The binder covers a mostly helical surface of the late competence development protein ComFB from Spongiibacter. A helix rich in arginine and histidine, with a patch of small and nonpolar side chains, lies beside a loop flanked by tyrosines. The binder is an antibody Fv, numbered sequentially along each chain. All structures and effects on binding are computed, and none has been tested by experiment.

Target sequence (possibly one domain of the protein): MFVVNEATNLMEALVAEEFDAVQVSQRYDHHYVQDLYCLTMNALQPRYVRFVEEARKALTTEERSLLSASIQQAIHDAHALLATERRRLHRQAL

Starting Fv: VH: EVQLVESGGGLVQPDGSLRLSCAVSGYSITSSYEWNWIRQAPGKGLEWVASVEYDGFAFYNPSVKGRITISRDDSKNTFYLQMNSLRAEDTAVYYCARDYDEDVPDGLDVWGQGTLVTVSS VL: DIQLTQSPSSLSASVGDRVTITCRASQSVSLKGDSFLNWYQQKPGKAPKLLIYAASRLQSGVPSRFSGSGSGTDFTLTISSLQPEDFATYYCQQAYDPEGTFGQGTKVEIK

Predicted structure:
Amino acid sequence: MFVVNEATNLMEALVAEEFDAVQVSQRYDHHYVQDLYCLTMNALQPRYVRFVEEARKALTTEERSLLSASIQQAIHDAHALLATERRRLHRQAL
Amino acid sequence: EVQLVESGGGLVQPDGSLRLSCAVSGYSITSSYEWNWIRQAPGKGLEWVASVEYDGFAFYNPSVKGRITISRDDSKNTFYLQMNSLRAEDTAVYYCARDYDEDVPDGLDVWGQGTLVTVSS
Amino acid sequence: DIQLTQSPSSLSASVGDRVTITCRASQSVSLKGDSFLNWYQQKPGKAPKLLIYAASRLQSGVPSRFSGSGSGTDFTLTISSLQPEDFATYYCQQAYDPEGTFGQGTKVEIK
């Protein structure tokens, strides 16, 4: 049994906030949203913490702004990556 | 040569329904990445309505979501637009168009001639 | 969502003129050297015709007087020497996300 079981990636919470802010679930198909999330998360530096709410409150205004900008850019890039990747998968299945 | 021919347009009453067809010849609809419906209201610009991708997933313009369904029938090499609860603002020429499967998005390279849908007031 | 604004909305020009049409996106439609921006020509009563894809790539069968340039949020369609058959309405379109948004169009008229 692995002894570390209280670590959480803070970026999951911050990405969820941004997905809500841009209304991703209302705009796109469920399967597209799952892939968008994966690509977004994989483009960000993970930030493992034990106490996510304390870590969120500990972010300065400047840190919060920089993280939000990075997340917004990661989401935006993920759309183009999906467009390219889905075309590649289609050609491989032919 | 690839050709797309729309049909099924006409005059319809408000809150009515209509099904448009796009018959494809010279190419299998299973071989392209995406099939699209684009509309153009009289004197207005182009507006994307819906698309269906090679894997069957569909995307809809928020303005028509819940009233319109795109589908395809591979055995007939045809895709469809089912329109319900029609409104005056749905009056337009409806085009079908192909997004050809390339490494980079290469635009809508083949279009039909369009079919007019008129929703009476 | 990604909004596209074309400028000008209309213009008048003479045969032989150089014509420039711009398209501005509310967010970048470029990633890693790829631009997801297309240009179409439409004549009255006809379906649109693809001219330029990927911002700068000329579609097969389109005359070389048509060219596209730009990246990020700012894109340009240029007709180097306007011909009588080029009087039409021109549209840009983004293919960056599934919504495939079009610009509002630019009408090119005979002066």
């Amino acid at each position: 049994m692995f002894v570390v079981n209280e670590a959480t990636n803070l970026m999951e919470a911050l990405v969820a906030e941004e997905f809500d802010a841009v209304q991703v679930s209302q705009r796109y198909d469920h399967h597209y949203v799952q892939d968008l999330y994966c690509l977004t998360m994989n483009a960000l530096q993970p930030r493992y913490v034990r106490f996510v709410e304390e870590a969120r409150k500990a972010l300065t205004t400047e840190e919060r702004s920089l993280l939000s900008a990075s997340i917004q850019q990661a989401i935006h890039d993920a759309h183009a990556l999906l467009a390219t990747e889905r075309r590649r998968l289609h050609r491989q299945a032919l | 040569e690839v050709q797309l021919v729309e049909s099924g347009g006409g005059l319809v009453q408000p809150d009515g329904s209509l099904r448009l067809s796009c018959a494809v010849s010279g190419y299998s609809i299973t071989s392209s990445y995406e099939w699209n419906w684009i509309r153009q209201a009289p004197g207005k610009g182009l507006e994307w309505v819906a698309s269906v991708e090679y894997d069957g997933f569909a995307f809809y313009n928020p303005s028509v979501k819940g009233r319109i369904t795109i589908s395809r029938d591979d055995s007939k090499n045809t895709f469809y637009l089912q329109m319900n609860s029609l409104r005056a603002e749905d009056t337009a020429v409806y085009y079908c168009a192909r997004d050809y499967d390339e490494d980079v998005p290469d635009g809508l390279d083949v279009w039909g001639q369009g079919t007019l849908v008129t929703v009476s007031s | 969502d990604i909004q596209l604004t074309q400028s000008p909305s209309s213009l008048s020009a003479s045969v032989g003129d150089r014509v420039t049409i711009t398209c501005r996106a509310s967010q970048s439609v470029s990633l890693k050297g790829d631009s997801f921006l297309n240009w179409y020509q439409q004549k009255p009563g006809k379906a649109p015709k693809l001219l330029i894809y990927a911002a700068s790539r000329l579609q097969s069968g389109v005359p070389s007087r048509f060219s596209g340039s730009g990246s990020g949020t700012d894109f340009t369609l240029t007709i180097s020497s306007l011909q009588p058959e080029d009087f039409a309405t021109y549209y840009c379109q983004q293919a960056y996300d599934p919504e495939g948004t079009f610009g509002q169009g630019t009408k090119v008229e005979i002066k």

Initially, the heavy chain meets the basic stretch at target R86, R87, H90 and R91, while the light chain covers target H76 to L81 and reaches R27 and Y28. Each design is compared with its parent, the best sequence up to that point.

Design 1 combines heavy Y100S with light F36I and is expected to reduce affinity. In CDR-H3, heavy Y100 only grazes target R87, whereas the serine forms a backbone hydrogen bond to it. In CDR-L1, light F36 rests on target A80, but isoleucine makes no steady contact. The shorter side chain may leave the alanine uncovered, although the two effects cannot be separated. The parent is kept.

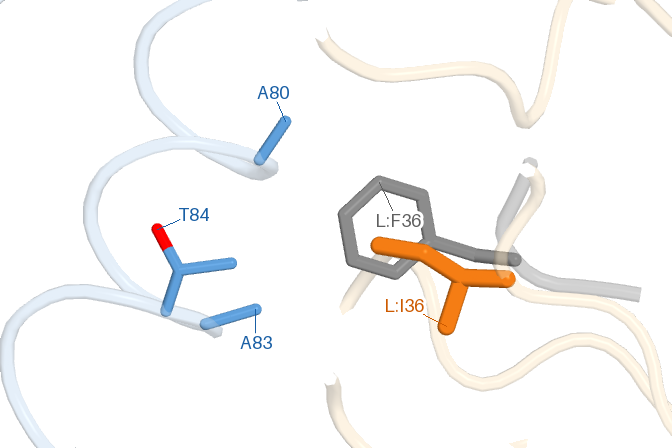
Light F36I near target A80, A83 and T84, with the old side chain in gray, the new one in orange and target residues in blue. Each close-up shows one of several predicted models, with close polar atoms joined by dashes; the description keeps to bonds found in a majority of the models.

Design 2 carries heavy Y54F, which is predicted to strengthen binding. The CDR-H2 tyrosine lies against target H90, and phenylalanine keeps that contact while also packing on target R86. Without its hydroxyl, the ring may settle more easily along the arginine in this setting. Design 2 becomes the parent.

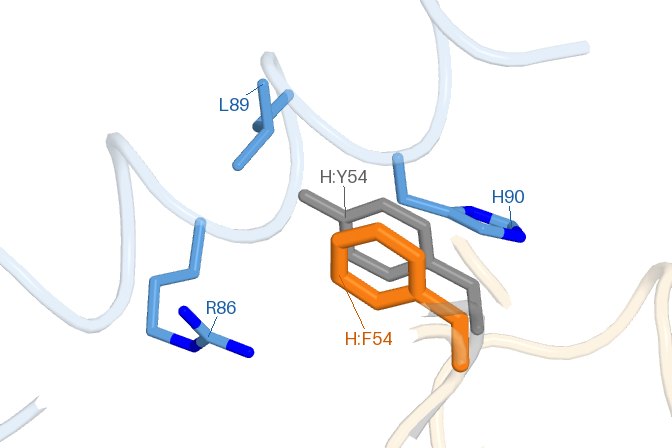
Heavy Y54F with target R86, L89 and H90.

Design 3 introduces heavy D103E, light K32E and light D97R, and the predicted effect is strongly negative. In the parent, heavy D103 forms a salt bridge with target R91, light K32 brushes target L81, and light D97 in CDR-L3 packs on target H79. The variant cannot be placed on the target with confidence, so its contacts are unknown. A bulky arginine beside H79 is one possible cause among these changes, all of which are dropped.

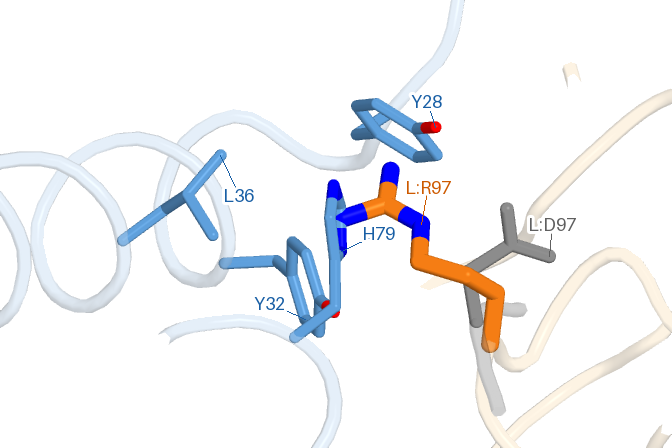
Light D97R, laid onto the parent's pose, with target Y28, Y32, L36 and H79.

In design 4, heavy D101E leaves predicted affinity essentially unchanged. The CDR-H3 aspartate hydrogen-bonds to target H90, forms a salt bridge with R91 and packs on both. The longer glutamate only skims target R87 and R91. New contacts elsewhere may compensate, as heavy F57 meets target Y32 and the heavy A58 backbone hydrogen-bonds to target D29. The aspartate is retained.

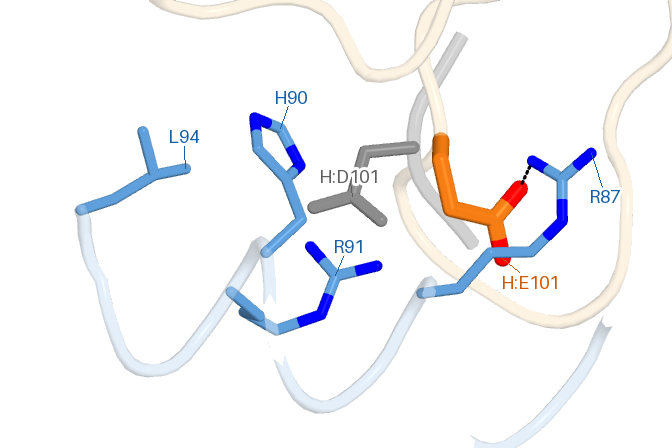
Heavy D101E with target R87, H90, R91 and L94.

Design 5 pairs heavy F57D with light K32L and is strongly disfavored by the calculation. The parent's heavy F57, in CDR-H2, packs on target D29, H31 and R86, while light K32 hardly reaches target L81. No reliable pose emerges for the variant. An aspartate at heavy 57 would remove nonpolar surface and could repel target D29, but the light substitution may also contribute. Neither is kept.

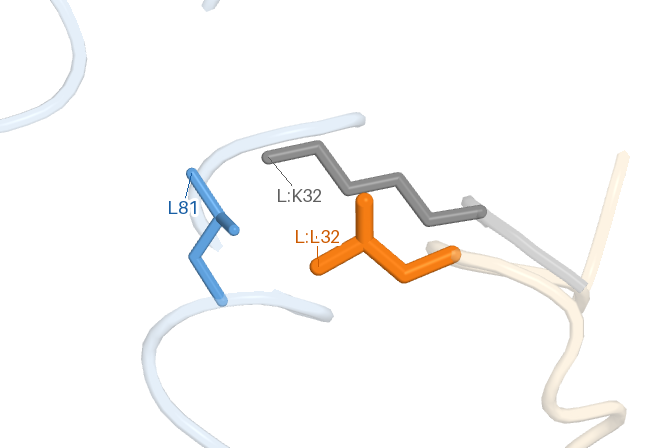
Light K32L, laid onto the parent's pose, with target L81.

Design 6 carries heavy F57L and is expected to enhance affinity. Leucine stays against target D29 but gives up the ring's contacts with H31 and R86. Heavy Y100 and P105 also lose their contacts with target R87. These losses do not explain the gain, though a smaller nonpolar side chain may fit more comfortably against the target loop. This design is the new parent.

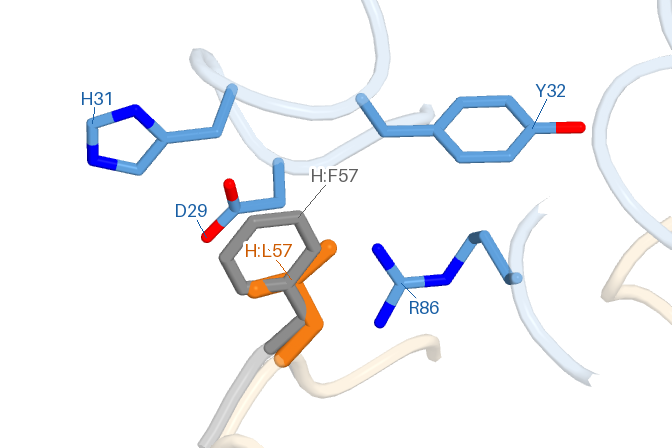
Heavy F57L with target D29, H31, Y32 and R86.

For design 7, with light F36Y, the predicted effect is neutral. Tyrosine preserves the packing on target A80 and adds hydrogen bonds to the A80 backbone and to target T84. Those bonds may only repay the cost of taking the hydroxyl out of water. Phenylalanine stays.

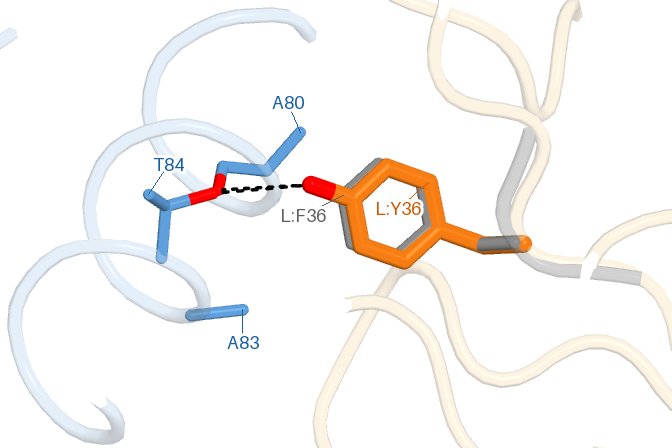
Light F36Y with target A80, A83 and T84.

Design 8 combines heavy L57F with light D97G, a pairing predicted to weaken binding. The restored ring packs on target R86 as well as D29, but glycine barely reaches target H79, where the aspartate is packed in the parent. Light Y96 also loses H79, and heavy D101 no longer packs on target R91. Both the reversal of design 6 and the poorer coverage of H79 could matter. Design 6 remains the parent.

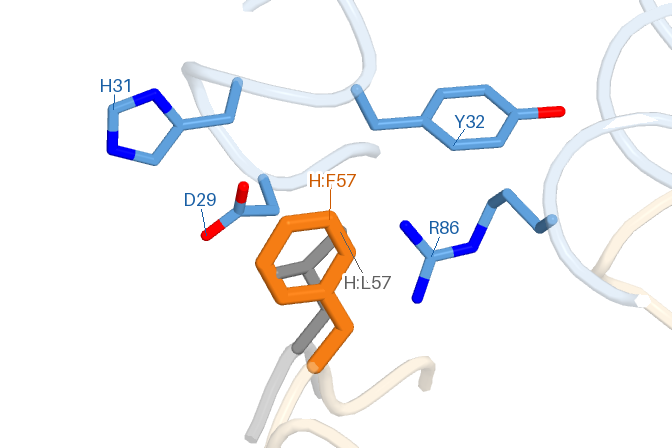
Heavy L57F with target D29, H31, Y32 and R86.

Design 9 introduces light A95R and light Y96F in CDR-L3, and the calculation favors it. Light Y96 packs on target H76, H79 and A80 and hydrogen-bonds to the H76 backbone. Phenylalanine instead packs on H76, D77 and A80, with a main-chain hydrogen bond to A80, while light P98 picks up H79. Light R95 replaces an alanine with no steady contact and brings a positive charge close to target R87, which would ordinarily be unfavorable. The reseated ring is thus the more plausible source of the gain, but neither substitution is tested alone. Both are carried forward.

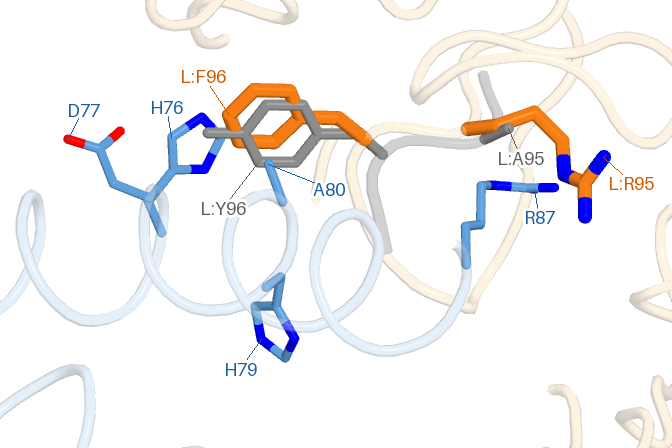
Light Y96F and A95R with target H76, D77, H79, A80 and R87.

In design 10, heavy D103G is expected to hurt binding. Aspartate and glycine alike only graze target R87 and R91, so direct contacts offer little explanation. Elsewhere, heavy F54 loses target R86 and light L31 gains target A80. Removing a negative charge near the arginines, or making CDR-H3 more flexible, could account for the result. The aspartate stays.

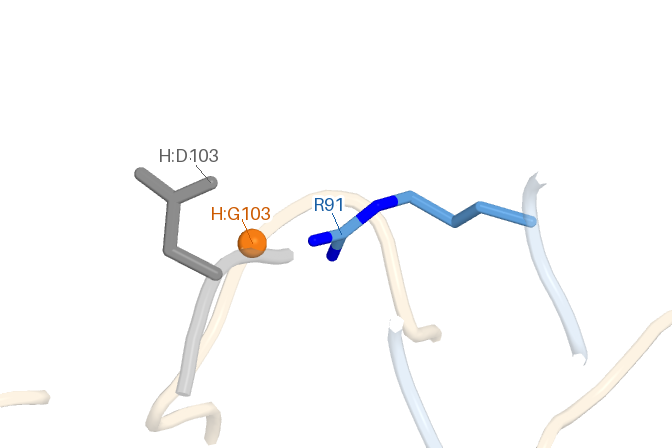
Heavy D103G with target R91.

Design 11 carries heavy F54N, heavy D99G and light F96L, which together are expected to reduce affinity sharply. They remove the ring on target R86 and H90, a salt bridge to R87, and the ring on H76, D77 and A80, respectively. The resulting pose is too uncertain to interpret. Disturbing both ends of the interface probably costs too much, although no single change can be blamed. Design 9 remains the parent.

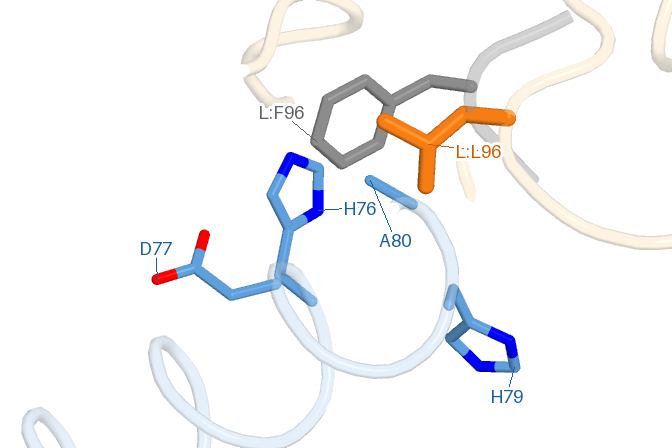
Light F96L with target H76, D77, H79 and A80.

Design 12, with heavy F54Y, is predicted to bind about as well as the parent. Tyrosine keeps target H90 and loses R86, while heavy D101 gains packing on target R87. The advantage of phenylalanine in design 2 therefore seems to depend on the surrounding sequence. The parent is unchanged.

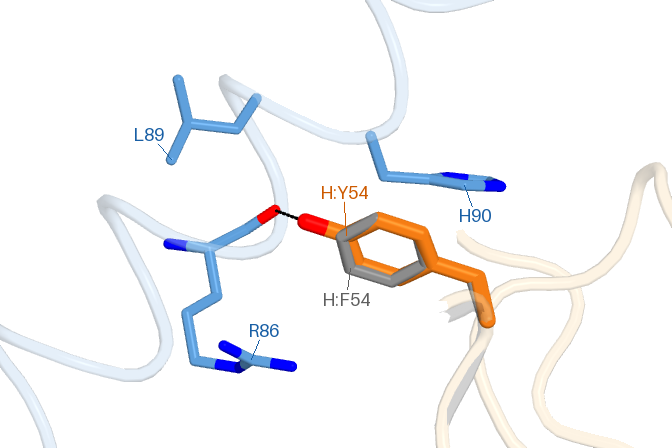
Heavy F54Y with target R86, L89 and H90.

Light G100S, in design 13, has no appreciable predicted effect. Neither residue makes steady contact with the target, and this CDR-L3 position appears to have room for a small side chain. Light E99 gains packing on target Y28, while heavy K65 loses target Q26. Glycine is retained.

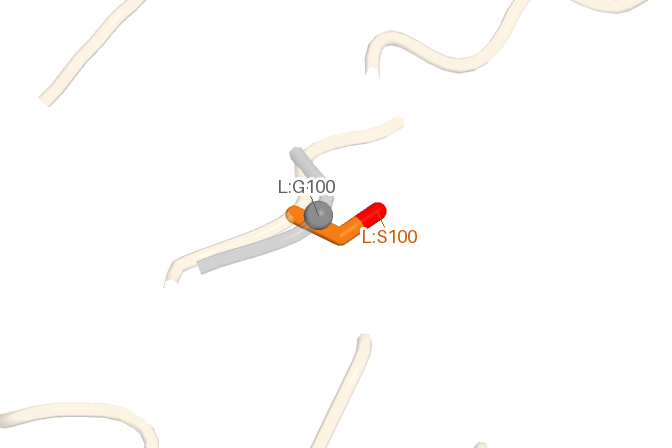
Light G100S, with no target residue close enough to be drawn.

Design 14 pairs heavy S32N with heavy L57F, and the predicted effect is negative. In CDR-H1, heavy S32 forms a backbone hydrogen bond to target H90, which the asparagine scarcely touches. Heavy L57 now lies against target D29, Y32 and R86, whereas phenylalanine meets H31 and R86. Heavy F54 also loses R86. The result agrees with a preference for leucine at heavy 57, but the lost hydrogen bond could also be responsible. Both substitutions are discarded.

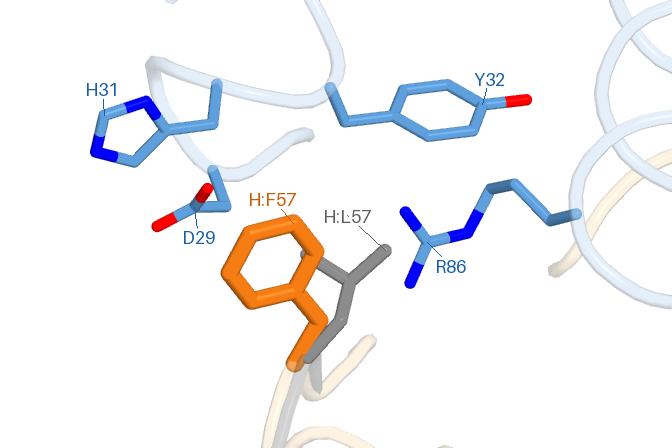
Heavy L57F with target D29, H31, Y32 and R86.

Design 15 combines heavy Y33F, light S28G and light D97T and is expected to help binding. Each new residue keeps its predecessor's contacts: heavy F33 packs on target R86, R87 and H90, the light G28 backbone hydrogen-bonds to target H76, and light T97 packs on target H79. Nearby, heavy E53, F54 and D101 gain packing on target R86, L89 and R87, respectively. Shedding polar or charged groups may let the surfaces settle closer together, but individual contributions are unresolved. All three pass into the new parent.

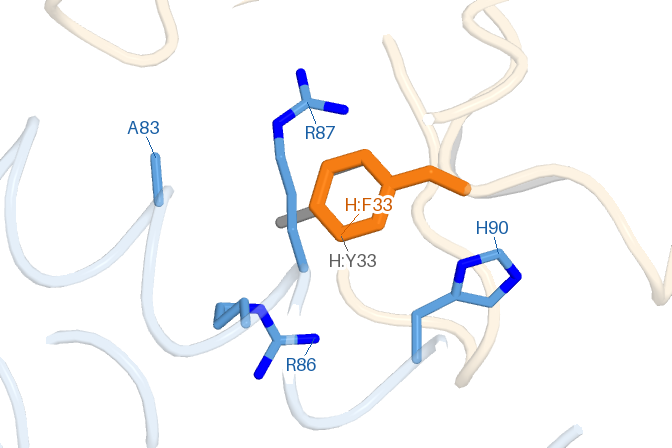
Heavy Y33F with target A83, R86, R87 and H90.

In design 16, heavy V104P is neither favored nor disfavored by the calculation. The CDR-H3 valine packs on target T84 and R87, while proline has no steady contact. The backbone hydrogen bond to target H90 shifts from heavy S31 to T30, and heavy E53 and D101 lose some packing. These contacts may be dispensable, or a stiffer loop may offset their loss. Valine stays.

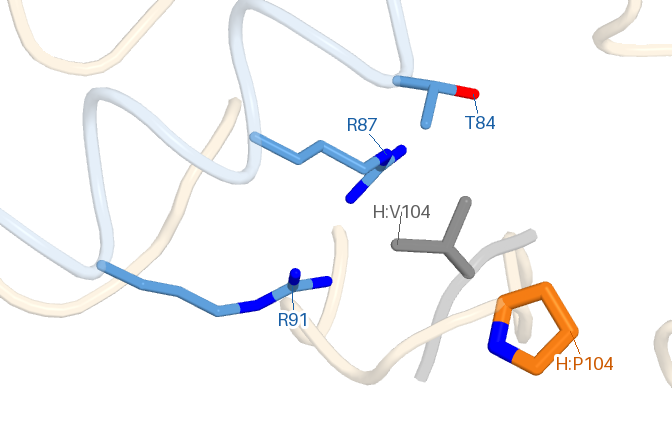
Heavy V104P with target T84, R87 and R91.

Design 17 carries heavy F54Y and light P98L and is predicted to weaken binding greatly. Tyrosine holds target H90 but not L89. In CDR-L3, leucine keeps the proline's contacts with target Y28 and Y32 but loses H79. Heavy S31 also loses its hydrogen bond to H90, and heavy E53 and D101 pack less well, while heavy K65 and D103 gain polar contacts with target Q26 and R91. Replacing proline may alter the loop that spans the tyrosines and H79. The parent is kept.

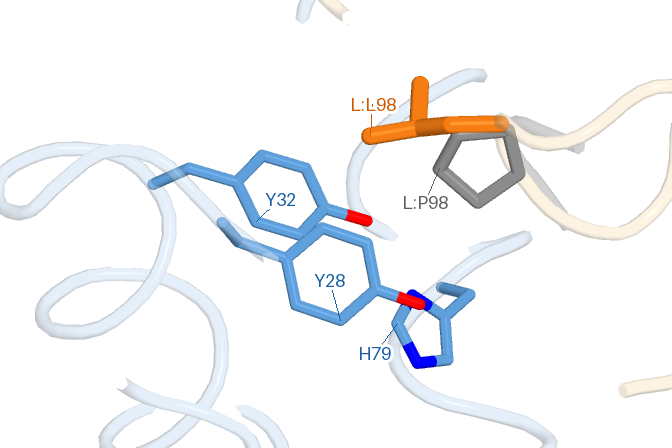
Light P98L with target Y28, Y32 and H79.

Design 18 carries heavy F54Y alone, and predicted affinity is little changed. Tyrosine again keeps target H90 and loses L89, and heavy E53 loses packing on target R86. Because this substitution is tolerated in the same parent, the large penalty in design 17 most likely involves light P98L, by itself or in combination. Phenylalanine is retained.

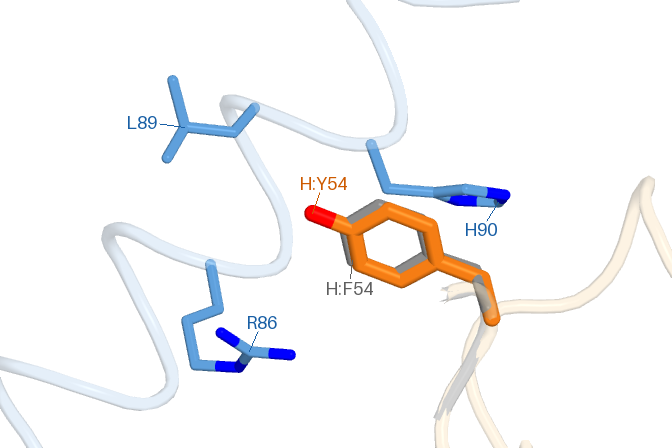
Heavy F54Y with target R86, L89 and H90.

Design 15 is the best overall, with a confidently modeled interface and much stronger predicted binding than the starting Fv. It carries heavy Y33F, Y54F and F57L, together with light S28G, A95R, Y96F and D97T.

Final Fv: VH: EVQLVESGGGLVQPDGSLRLSCAVSGYSITSSFEWNWIRQAPGKGLEWVASVEFDGLAFYNPSVKGRITISRDDSKNTFYLQMNSLRAEDTAVYYCARDYDEDVPDGLDVWGQGTLVTVSS VL: DIQLTQSPSSLSASVGDRVTITCRASQGVSLKGDSFLNWYQQKPGKAPKLLIYAASRLQSGVPSRFSGSGSGTDFTLTISSLQPEDFATYYCQQRFTPEGTFGQGTKVEIK

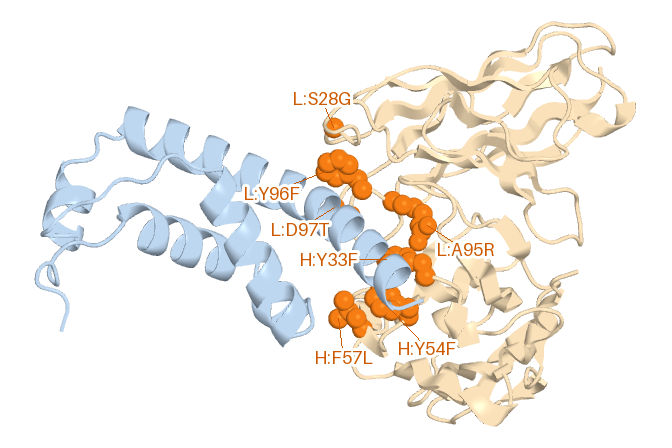
The whole final complex, with the target in pale blue, the binder in pale orange and side chains that differ from the start as orange spheres.

Against the target's basic stretch, the predictions favor aromatic rings surrounded by acidic side chains. Heavy F33 and F54 cover target H90 and its neighbors, with tyrosine also tolerated at heavy 54. Heavy E53 and D55 pair with target R86, heavy D99 with R87, and heavy D101 with R87 and R91, while aspartate is preferred to glycine at heavy 103. Beside target D29 and Y32, leucine is favored over phenylalanine at heavy 57.

Around target H76 to A80, the favored design places rings at light 36 and 96 and a compact threonine at light 97. Light P98 spans target Y28, Y32 and H79, and light D1 and E99 pair with target R27. Extra hydrogen bonds do not by themselves improve predicted affinity, as light F36Y shows. The calculations argue against replacing light P98 with leucine or heavy D103 with glycine. Less certainly, because the changes occur only in combinations, they disfavor an acid at heavy 57, arginine or glycine at light 97, and loss of the rings at heavy 54, light 36 and light 96.